# Mutating an antibody Fv against the RimO TRAM domain

The target is the TRAM domain of ribosomal protein uS12 methylthiotransferase RimO from Cutibacterium acnes.

Target sequence: EDRIGTRGRVMVEEIDEAVIGRAEHQGPEVDGCVTLVDAAAVSVGDIVDVEFVGSDGVDLVARPAN

Starting Fv, with VH and VL each numbered sequentially: VH: QVQLVQSGAEVKKPGASVKVSCKASGYTFLLYHMEWVRQAPRQGLEWMGEILPLLGEIRLNQKFKDRVTMTRDTSTSTVYMELSSLRSEDTAVYYCARLAGGGMFDYWGQGTLVTVSS VL: DIVMTQTPLSLSVTPGQPASISCRSSQSLVDSDGYTYLYWYLHKPGQPPQLLIYEVSNRYSGVPDRFSGSGSGTDFTLKISRVEAEDVGVYYCMQNLELPVTFGGGTKVEIK

Predicted starting complex, target first:
Amino acid sequence: EDRIGTRGRVMVEEIDEAVIGRAEHQGPEVDGCVTLVDAAAVSVGDIVDVEFVGSDGVDLVARPAN
Amino acid sequence: QVQLVQSGAEVKKPGASVKVSCKASGYTFLLYHMEWVRQAPRQGLEWMGEILPLLGEIRLNQKFKDRVTMTRDTSTSTVYMELSSLRSEDTAVYYCARLAGGGMFDYWGQGTLVTVSS
Amino acid sequence: DIVMTQTPLSLSVTPGQPASISCRSSQSLVDSDGYTYLYWYLHKPGQPPQLLIYEVSNRYSGVPDRFSGSGSGTDFTLKISRVEAEDVGVYYCMQNLELPVTFGGGTKVEIK
């Protein structure tokens, strides 16, 4: 939650109906996953530069910074 | 196949409001920002704002912030843009477009002509 | 607001000849991570705008390779190596580095 409006990197871990990743840099003590919105042409294992734009429960929501 | 289908043309009087819908299909609706762009006759493209359906959060062009609101209905995969206190200069074709990647508008609706005349 | 200036306002091109469109931004479109937020769209008569080029030089899926983008910082160019009848319309550059998103004034391309 304190990361909203900040930049970071997310490694894509899972692609199903949603693109799910984990922040490269550790967040608060207990982190959920990161949901990547606006995704285009990503694969599992990709590291994506992002901006954190919100949260959904314990999970963060991020968009590609490109 | 991604598809954005907008509501039909509208004719309004000055001072009224208009609400344009954009129904999305062919992708995960919640996970992509939806953009609104308009084009007045013989003018260029003008960005109005965006909404992220997952969170319901909006960001608006300050030019419109007192007159525009955006909402979504997740059960119908539909975004709405409402423009109030209409003036003749609001006559335009209004487009919805999907944001993807870092900032590209990759799919566009067919456009909705809104005519404001006294 | 970032102002996007396109030249020329219009082009009349003989089929098969090249066309070049300039877009200049009032400030650099490069972000702190090195990405450049410059996009090109074509607005054909009777159709919604369509994405041609993203991030300066990348062709969007399905866009013919006769379209190419280049440039850096504040100066950008869209080139069409051989203009075809289907390329008629108004071309717009767009920046999405800062809100509000802004477009160039457009360049009308027509066949003579």
């Amino acid at each position: 939650e304190d990361r909203i409006g900040t930049r970071g990197r997310v490694m894509v871990e899972e692609i199903d109906e949603a693109v799910i990743g984990r922040a490269e840099h550790q967040g608060p003590e207990v982190d959920g996953c990161v949901t990547l919105v606006d995704a285009a042409a990503v694969s599992v294992g990709d590291i994506v530069d992002v901006e954190f734009v919100g949260s959904d429960g314990v999970d963060l929501v991020a968009r590609p910074a490109n | 196949q991604v598809q954005l289908v907008q509501s039909g043309a509208e004719v309004k009087k000055p001072g009224a409001s208009v609400k344009v819908s954009c129904k999305a299909s062919g992708y995960t609706f919640l996970l992509y920002h939806m953009e609104w762009v308009r084009q007045a006759p013989r003018q260029g493209l003008e960005w109005m704002g965006e909404i992220l359906p997952l969170l319901g959060e909006i960001r608006l062009n300050q030019k419109f912030k007192d007159r525009v609101t955006m909402t979504r209905d997740t059960s119908t995969s539909t975004v709405y843009m409402e423009l109030s206190s209409l003036r003749s200069e609001d006559t335009a074709v209004y487009y919805c477009a999907r944001l993807a990647g870092g900032g590209m508008f990759d799919y566009w609706g067919q456009g909705t002509l809104v005519t404001v005349s006294s | 607001d970032i102002v996007m200036t396109q030249t020329p306002l219009s082009l009349s091109v003989t089929p098969g000849q090249p066309a070049s469109i300039s877009c200049r931004s009032s400030q650099s479109l490069v972000d702190s991570d090195g990405y450049t937020y410059l996009y090109w769209y074509l607005h054909k008569p009777g159709q919604p705008p369509q994405l041609l080029i993203y991030e300066v030089s990348n062709r969007y899926s399905g866009v013919p390779d006769r379209f190419s983008g280049s440039g850096s910082g504040t100066d950008f160019t869209l080139k069409i190596s051989r203009v075809e009848a289907e390329d008629v319309g108004v071309y717009y550059c767009m920046q999405n580095l800062e809100l509000p998103v802004t477009f160039g004034g457009g360049t009308k391309v027509e066949i003579k």

All structures and binding outcomes here are computed predictions, and none is a measurement.

## VH leucine 31 to glycine

VH Leu31 rests against target Ala18 and shares a backbone hydrogen bond with target Asp38. In predicted binding, the glycine mutant greatly underperforms the starting design, which remains the working design. No reliable pose emerges. Glycine may both remove packing and loosen the backbone that meets Asp38.

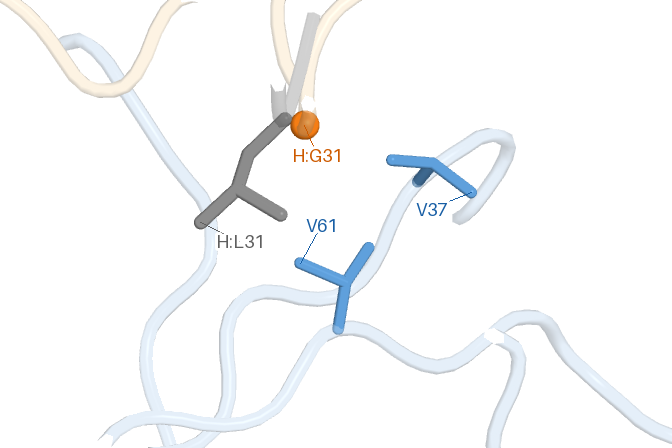
VH leucine 31 to glycine, old binder overlaid on the new pose, with the old residue gray, the new orange, and target Val37 and Val61 blue. Throughout, dashed lines are the polar contacts of just the one model drawn; the text goes by what most predictions agree on, which may be fewer bonds.

## VH leucine 31 to methionine

The same leucine, beside target Ala18, becomes methionine: a better predicted binder, and the new working design. VH Met31 keeps both contacts and also reaches target Thr35, probably because its longer, flexible chain follows the surface more closely.

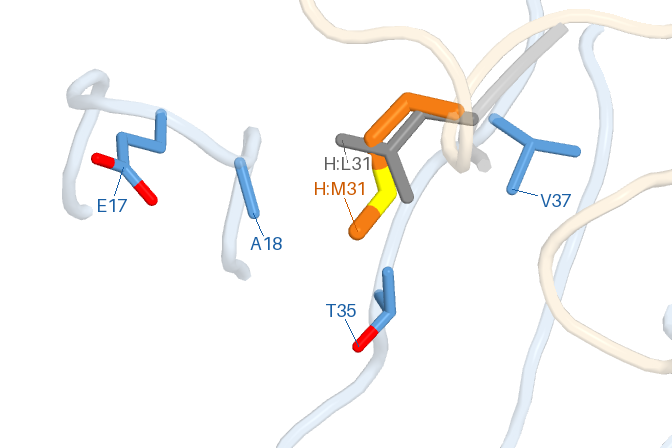
VH leucine 31 to methionine, with target Glu17, Ala18, Thr35 and Val37.

## VL aspartate 31 to tryptophan

VL Asp31 forms a salt bridge with target Arg7. If the binder takes on tryptophan here, its engagement is expected to be preserved. The ring lies against Arg7, so packing may offset the lost charge pair. Aspartate stays.

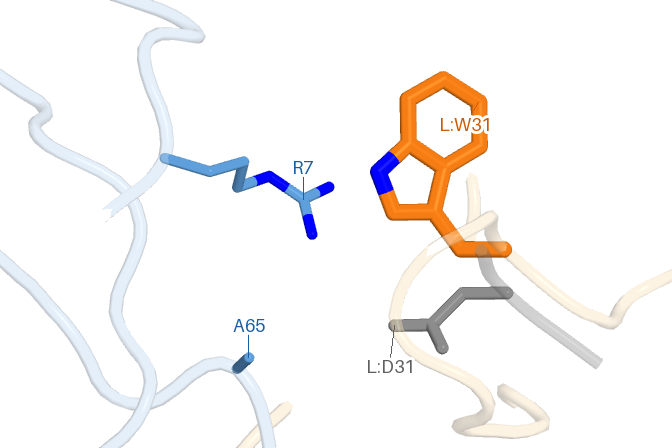
VL aspartate 31 to tryptophan, with target Arg7 and Ala65.

## VH glycine 102 to asparagine

The VH Gly102 backbone hydrogen-bonds to target Asn66. In the asparagine mutant, predicted recognition about equals that of the working design. VH Asn102 touches target Pro64 and bonds to Asn66 and the Ala65 backbone, but VL Tyr37 loses its bond to that backbone, suggesting an even trade. Glycine stays.

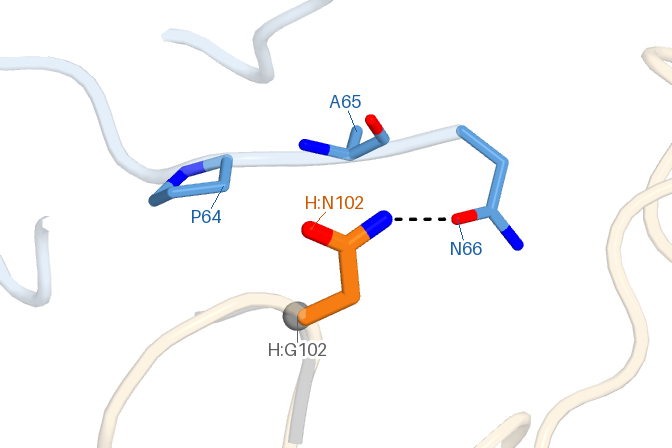
VH glycine 102 to asparagine, with target Pro64, Ala65 and Asn66.

## VH histidine 33 to phenylalanine, VH leucine 99 to isoleucine, VL threonine 36 to asparagine

VH His33 hydrogen-bonds to target Asp38, which VH Leu99 also touches, while VL Thr36 has no lasting contact. The model says these mutations strengthen the interface, and all enter the working design.

VH Phe33 keeps the backbone bond to Asp38 and nestles among target Val37, Asp38, Val53 and Arg63, where the valines plausibly suit a nonpolar ring. VH Ile99 only grazes Asp38 and Arg63, and VL Asn36 makes no stable contact. This mutant cannot apportion the credit.

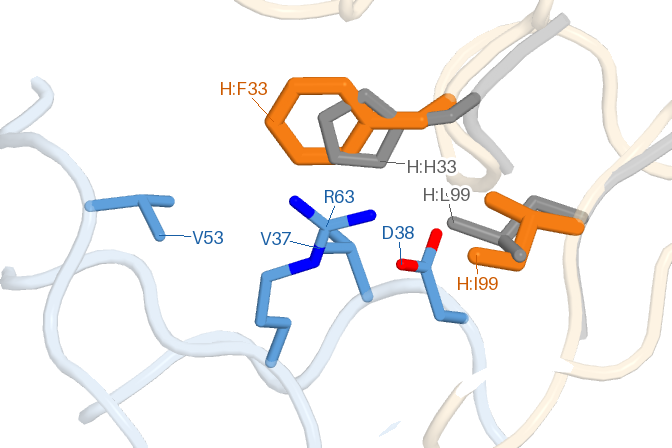
VH histidine 33 to phenylalanine and leucine 99 to isoleucine, with target Val37, Asp38, Val53 and Arg63.

## VH methionine 31 to glycine, VH leucine 52 to aspartate

VH Met31 meets target Ala18 and Asp38, and VH Leu52 covers target Val37. The mutant behaves in the model as a severely compromised binder and is dropped. Its pose is uncertain. Glycine was already damaging alone, so any cost of placing a charge beside Val37 is unresolved.

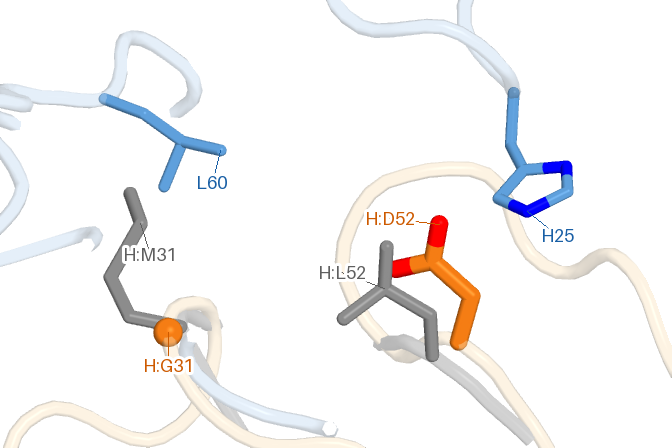
VH methionine 31 to glycine and leucine 52 to aspartate, old binder overlaid on the new pose, with target His25 and Leu60.

## VH arginine 59 to tyrosine, VL glutamate 55 to histidine

VH Arg59 pairs with target Glu51 but sits near the like-charged target Arg63. VL Glu55 brushes target Asn66. The mutant's predicted binding parallels the working design, which stands. VH Tyr59 skims target Val53, and VL His55 has no persistent partner. Lost attraction and relieved repulsion may cancel.

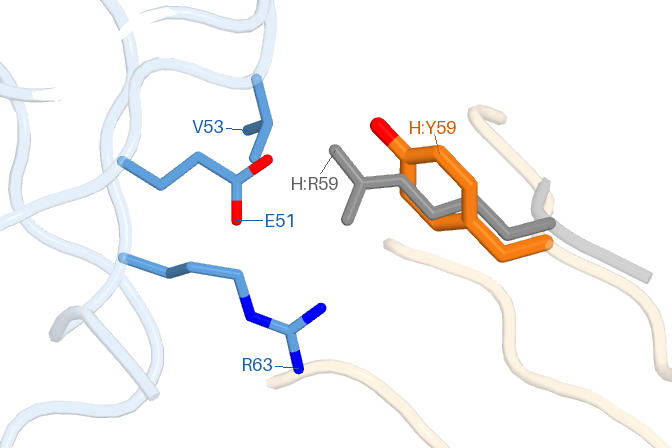
VH arginine 59 to tyrosine, with target Glu51, Val53 and Arg63.

## VL tyrosine 37 to asparagine

VL Tyr37 lies against target Ala65 and Asn66 and bonds to their backbones. Asparagine here: a slightly better predicted binder, carried forward. VL Asn37 touches only Asn66, while VL Asp31 and Asp33 gain packing with target Asn66 and Asp49, respectively. The smaller residue may let the loop settle closer.

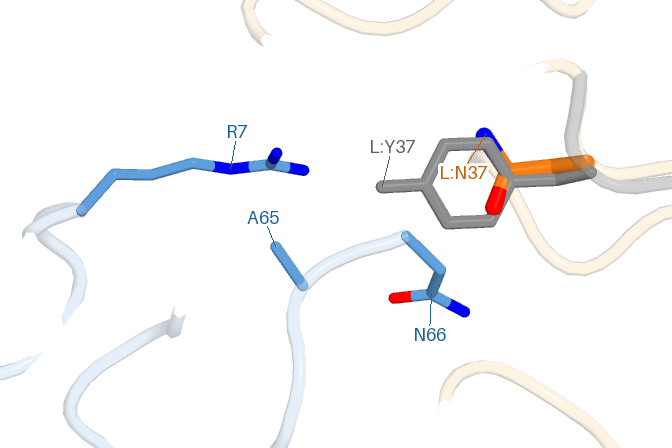
VL tyrosine 37 to asparagine, with target Arg7, Ala65 and Asn66.

## VL leucine 29 to isoleucine

VL Leu29 makes no sustained target contact. With isoleucine, engagement is predicted to be preserved. The new residue likewise has no partner, which probably explains the indifference. Leucine stays.

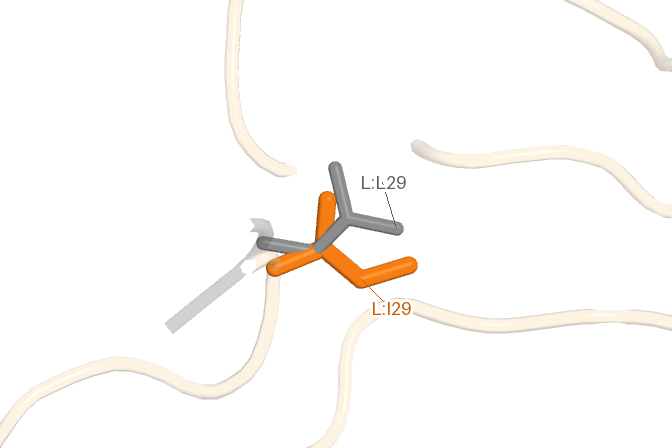
VL leucine 29 to isoleucine, with no target residue near enough to draw.

## VH alanine 100 to serine

VH Ala100 lightly contacts target Asp38, Ala39 and Ala40. In the serine mutant, computed recognition roughly matches the working design. The same faint contacts remain, and the hydroxyl apparently finds no partner. Alanine stays.

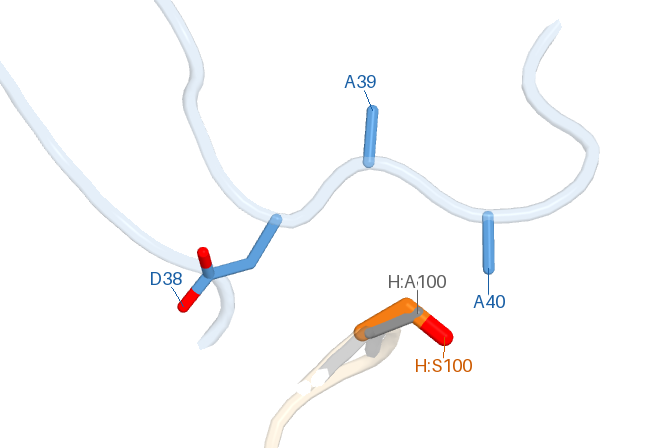
VH alanine 100 to serine, with target Asp38, Ala39 and Ala40.

## VH phenylalanine 33 to aspartate

VH Phe33 sits among target Val37, Asp38, Val53 and Arg63. The model says aspartate weakens the interface, so phenylalanine stays. VH Asp33 gains a salt bridge to Arg63, but VH Glu50 loses its own. The valine packing also disappears, and a negative charge now adjoins Asp38. These costs probably outweigh the new pairing.

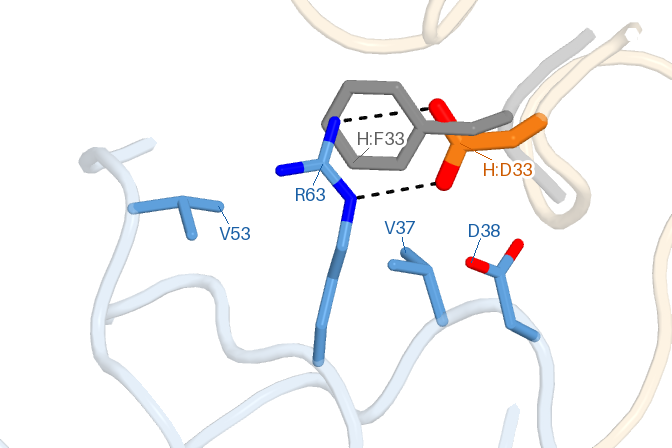
VH phenylalanine 33 to aspartate, with target Val37, Asp38, Val53 and Arg63.

## VH phenylalanine 33 to glutamate, VH glutamate 50 to tyrosine, VL aspartate 33 to lysine

VH Phe33 occupies that same patch, VH Glu50 pairs with target Arg63, and VL Asp33 pairs with target Arg7. The mutant behaves computationally as a compromised binder and is dropped. VH Glu33 bridges to Arg63 but crowds the charge of target Asp38. VH Tyr50 hydrogen-bonds to Arg63, and VL Lys33 pairs with target Asp49. An acid replacing the ring may again hurt, though it is not isolated here.

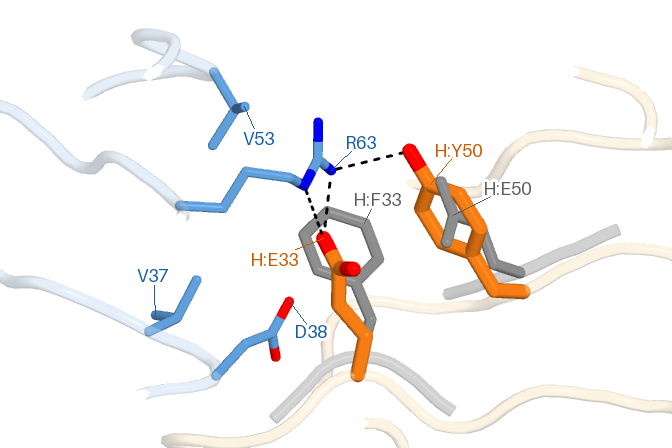
VH phenylalanine 33 to glutamate and glutamate 50 to tyrosine, with target Val37, Asp38, Val53 and Arg63.

## VH threonine 28 to lysine, VL asparagine 96 to serine

VH Thr28 bonds to the backbone of target Glu17, and the VL Asn96 backbone bonds to target Asn66. Modelled binding parallels the working design, so neither mutation is kept. VH Lys28 bonds to the target Asp16 backbone instead. VL Ser96 merely brushes Asn66, but new bonds to that residue from VH Gly102 and VL Tyr39 may compensate.

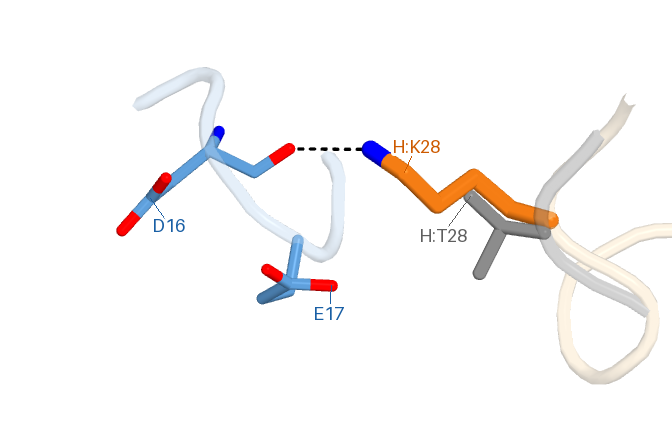
VH threonine 28 to lysine, with target Asp16 and Glu17.

## VH isoleucine 99 to leucine, VL aspartate 33 to asparagine, VL asparagine 37 to tyrosine

VH Ile99 grazes target Asp38 and Arg63, VL Asp33 pairs with target Arg7, and VL Asn37 touches target Asn66. The combination: a much worse predicted binder, discarded. VH Leu99 presses against Asp38, VL Asn33 loses the salt bridge, and VL Tyr37 bonds to the target Ala65 backbone. VH Phe33 and Glu50 both lose hold of Arg63, suggesting a disturbance beyond the mutated sites.

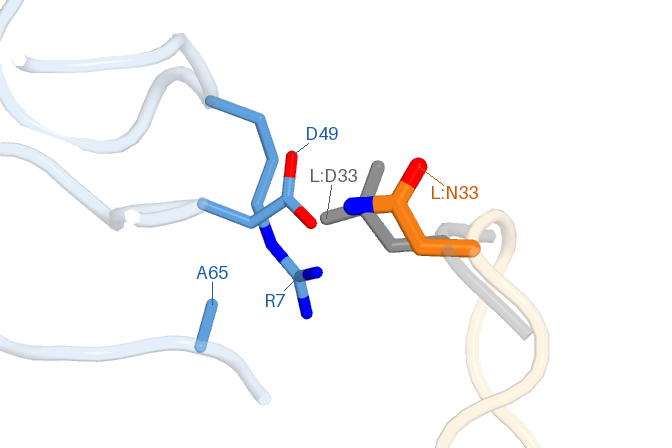
VL aspartate 33 to asparagine, with target Arg7, Asp49 and Ala65.

## VH tyrosine 32 to asparagine, VH isoleucine 99 to tyrosine, VL asparagine 96 to leucine

VH Tyr32 leans on target Asp38 and bonds to the target Ala39 backbone. VH Ile99 skims target Asp38 and Arg63, and VL Asn96 bonds to target Asn66. Predicted recognition is far poorer than in the working design, which stands. VH Asn32 hardly reaches Asp38, and VL Leu96 disengages. VH Tyr99 contacts Asp38 and Arg63, and its bulk may explain why VH Phe33 loses packing with Asp38.

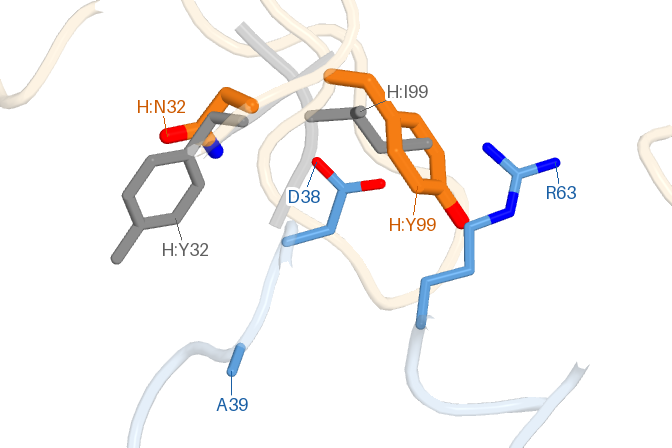
VH tyrosine 32 to asparagine and isoleucine 99 to tyrosine, with target Asp38, Ala39 and Arg63.

## VL asparagine 96 to serine, VL leucine 99 to histidine

VL Asn96 bonds through its backbone to target Asn66, while VL Leu99 has no regular partner. The model says the pair slightly strengthens the interface, and both join the working design. VL Ser96 and His99 only brush target Asn66 and Arg63, respectively, so the contacts do not explain the gain.

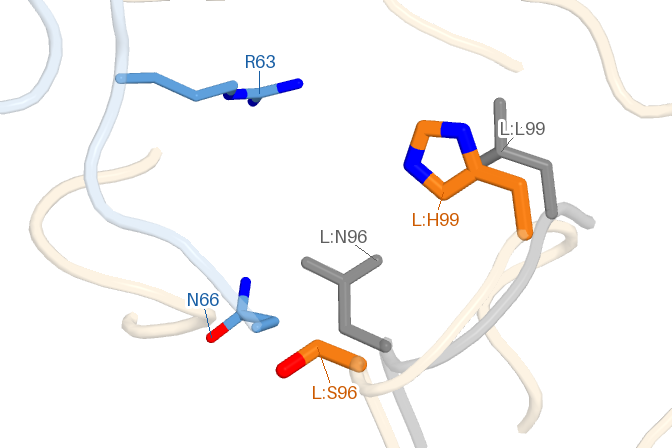
VL asparagine 96 to serine and leucine 99 to histidine, with target Arg63 and Asn66.

## VH isoleucine 99 to leucine

VH Ile99 lies just within reach of target Asp38 and Arg63. The leucine mutant behaves in the model as a compromised binder, so isoleucine stays. VH Leu99 sits more firmly against Asp38, yet VH Glu35 loses a salt bridge to Arg63. Isoleucine's shape may matter through how it positions its neighbors.

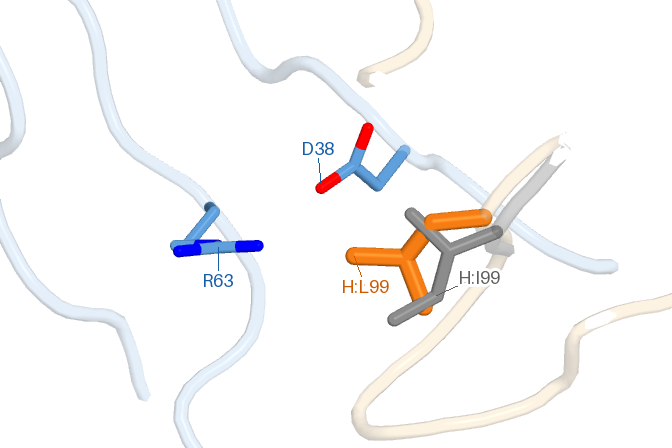
VH isoleucine 99 to leucine, with target Asp38 and Arg63.

## VL aspartate 33 to histidine

VL Asp33 pairs with target Arg7 but adjoins the negative target Asp49. The mutant's computed binding parallels the working design, and aspartate stays. VL His33 hydrogen-bonds to Asp49, which, with the relieved repulsion, may repay the lost salt bridge.

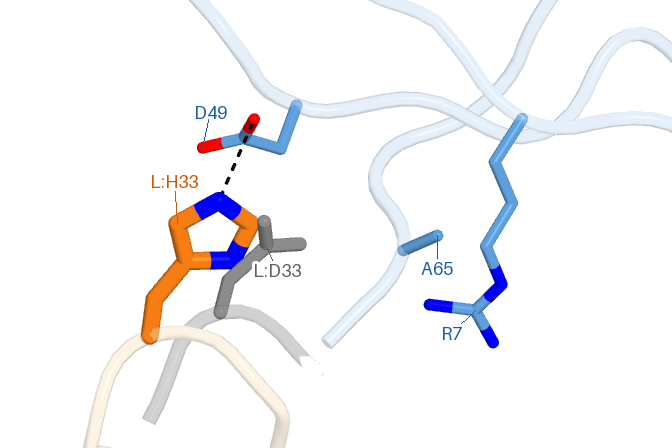
VL aspartate 33 to histidine, with target Arg7, Asp49 and Ala65.

## VH arginine 59 to histidine, VL tyrosine 35 to asparagine, VL leucine 97 to serine

VH Arg59 pairs with target Glu51, VL Tyr35 grazes target Ala65 and Asn66, and VL Leu97 grazes Asn66. Together: no appreciable change in predicted binding, and nothing is kept. VH His59 skims target Asp2 and Arg63, VL Asn35 brushes Asn66, and VL Ser97 has no stable contact. The replaced side chains may contribute little overall.

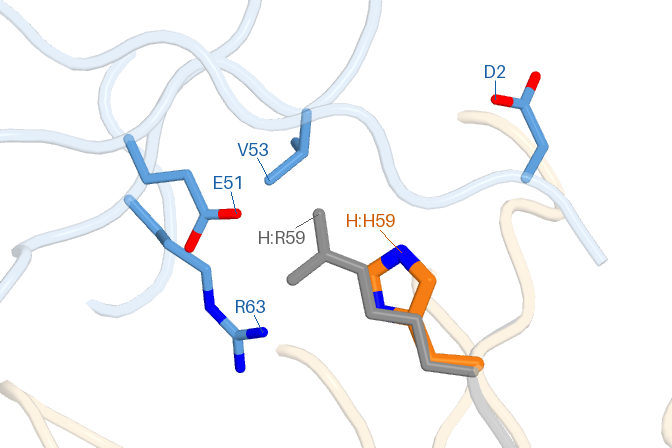
VH arginine 59 to histidine, with target Asp2, Glu51, Val53 and Arg63.

## What the predictions favor

The best design carries VH Met31, Phe33 and Ile99 with VL Asn36, Asn37, Ser96 and His99, and is predicted to bind far better than the start.

Final sequence: VH: QVQLVQSGAEVKKPGASVKVSCKASGYTFLMYFMEWVRQAPRQGLEWMGEILPLLGEIRLNQKFKDRVTMTRDTSTSTVYMELSSLRSEDTAVYYCARIAGGGMFDYWGQGTLVTVSS VL: DIVMTQTPLSLSVTPGQPASISCRSSQSLVDSDGYNNLYWYLHKPGQPPQLLIYEVSNRYSGVPDRFSGSGSGTDFTLKISRVEAEDVGVYYCMQSLEHPVTFGGGTKVEIK

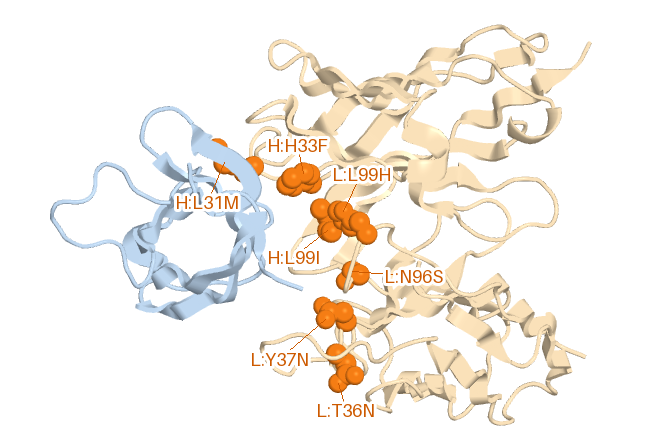
The final complex, target pale blue and binder pale orange, with side chains that differ from the start as orange spheres.

The modelled interface centers on target Asp38, held by the backbones of VH Met31, Phe33 and Gly101. Around it, the predictions favor methionine at VH 31 against target Ala18, a nonpolar ring at VH 33 over target Val37 and Val53, and isoleucine over leucine at VH 99. The best design also retains VH Tyr32, leucines at VH 52, 54 and 55 against nonpolar target surface, and glutamates at VH 35 and 50 facing target Arg63, though none is tested alone.

VL, facing target Arg7, Asp49 and Asn66, appears more tolerant, with a slight preference for asparagine over tyrosine at VL 37. The predictions disfavor glycine at VH 31, an acid at VH 33, and combinations that disturb several contacts around target Asp38 and Arg63.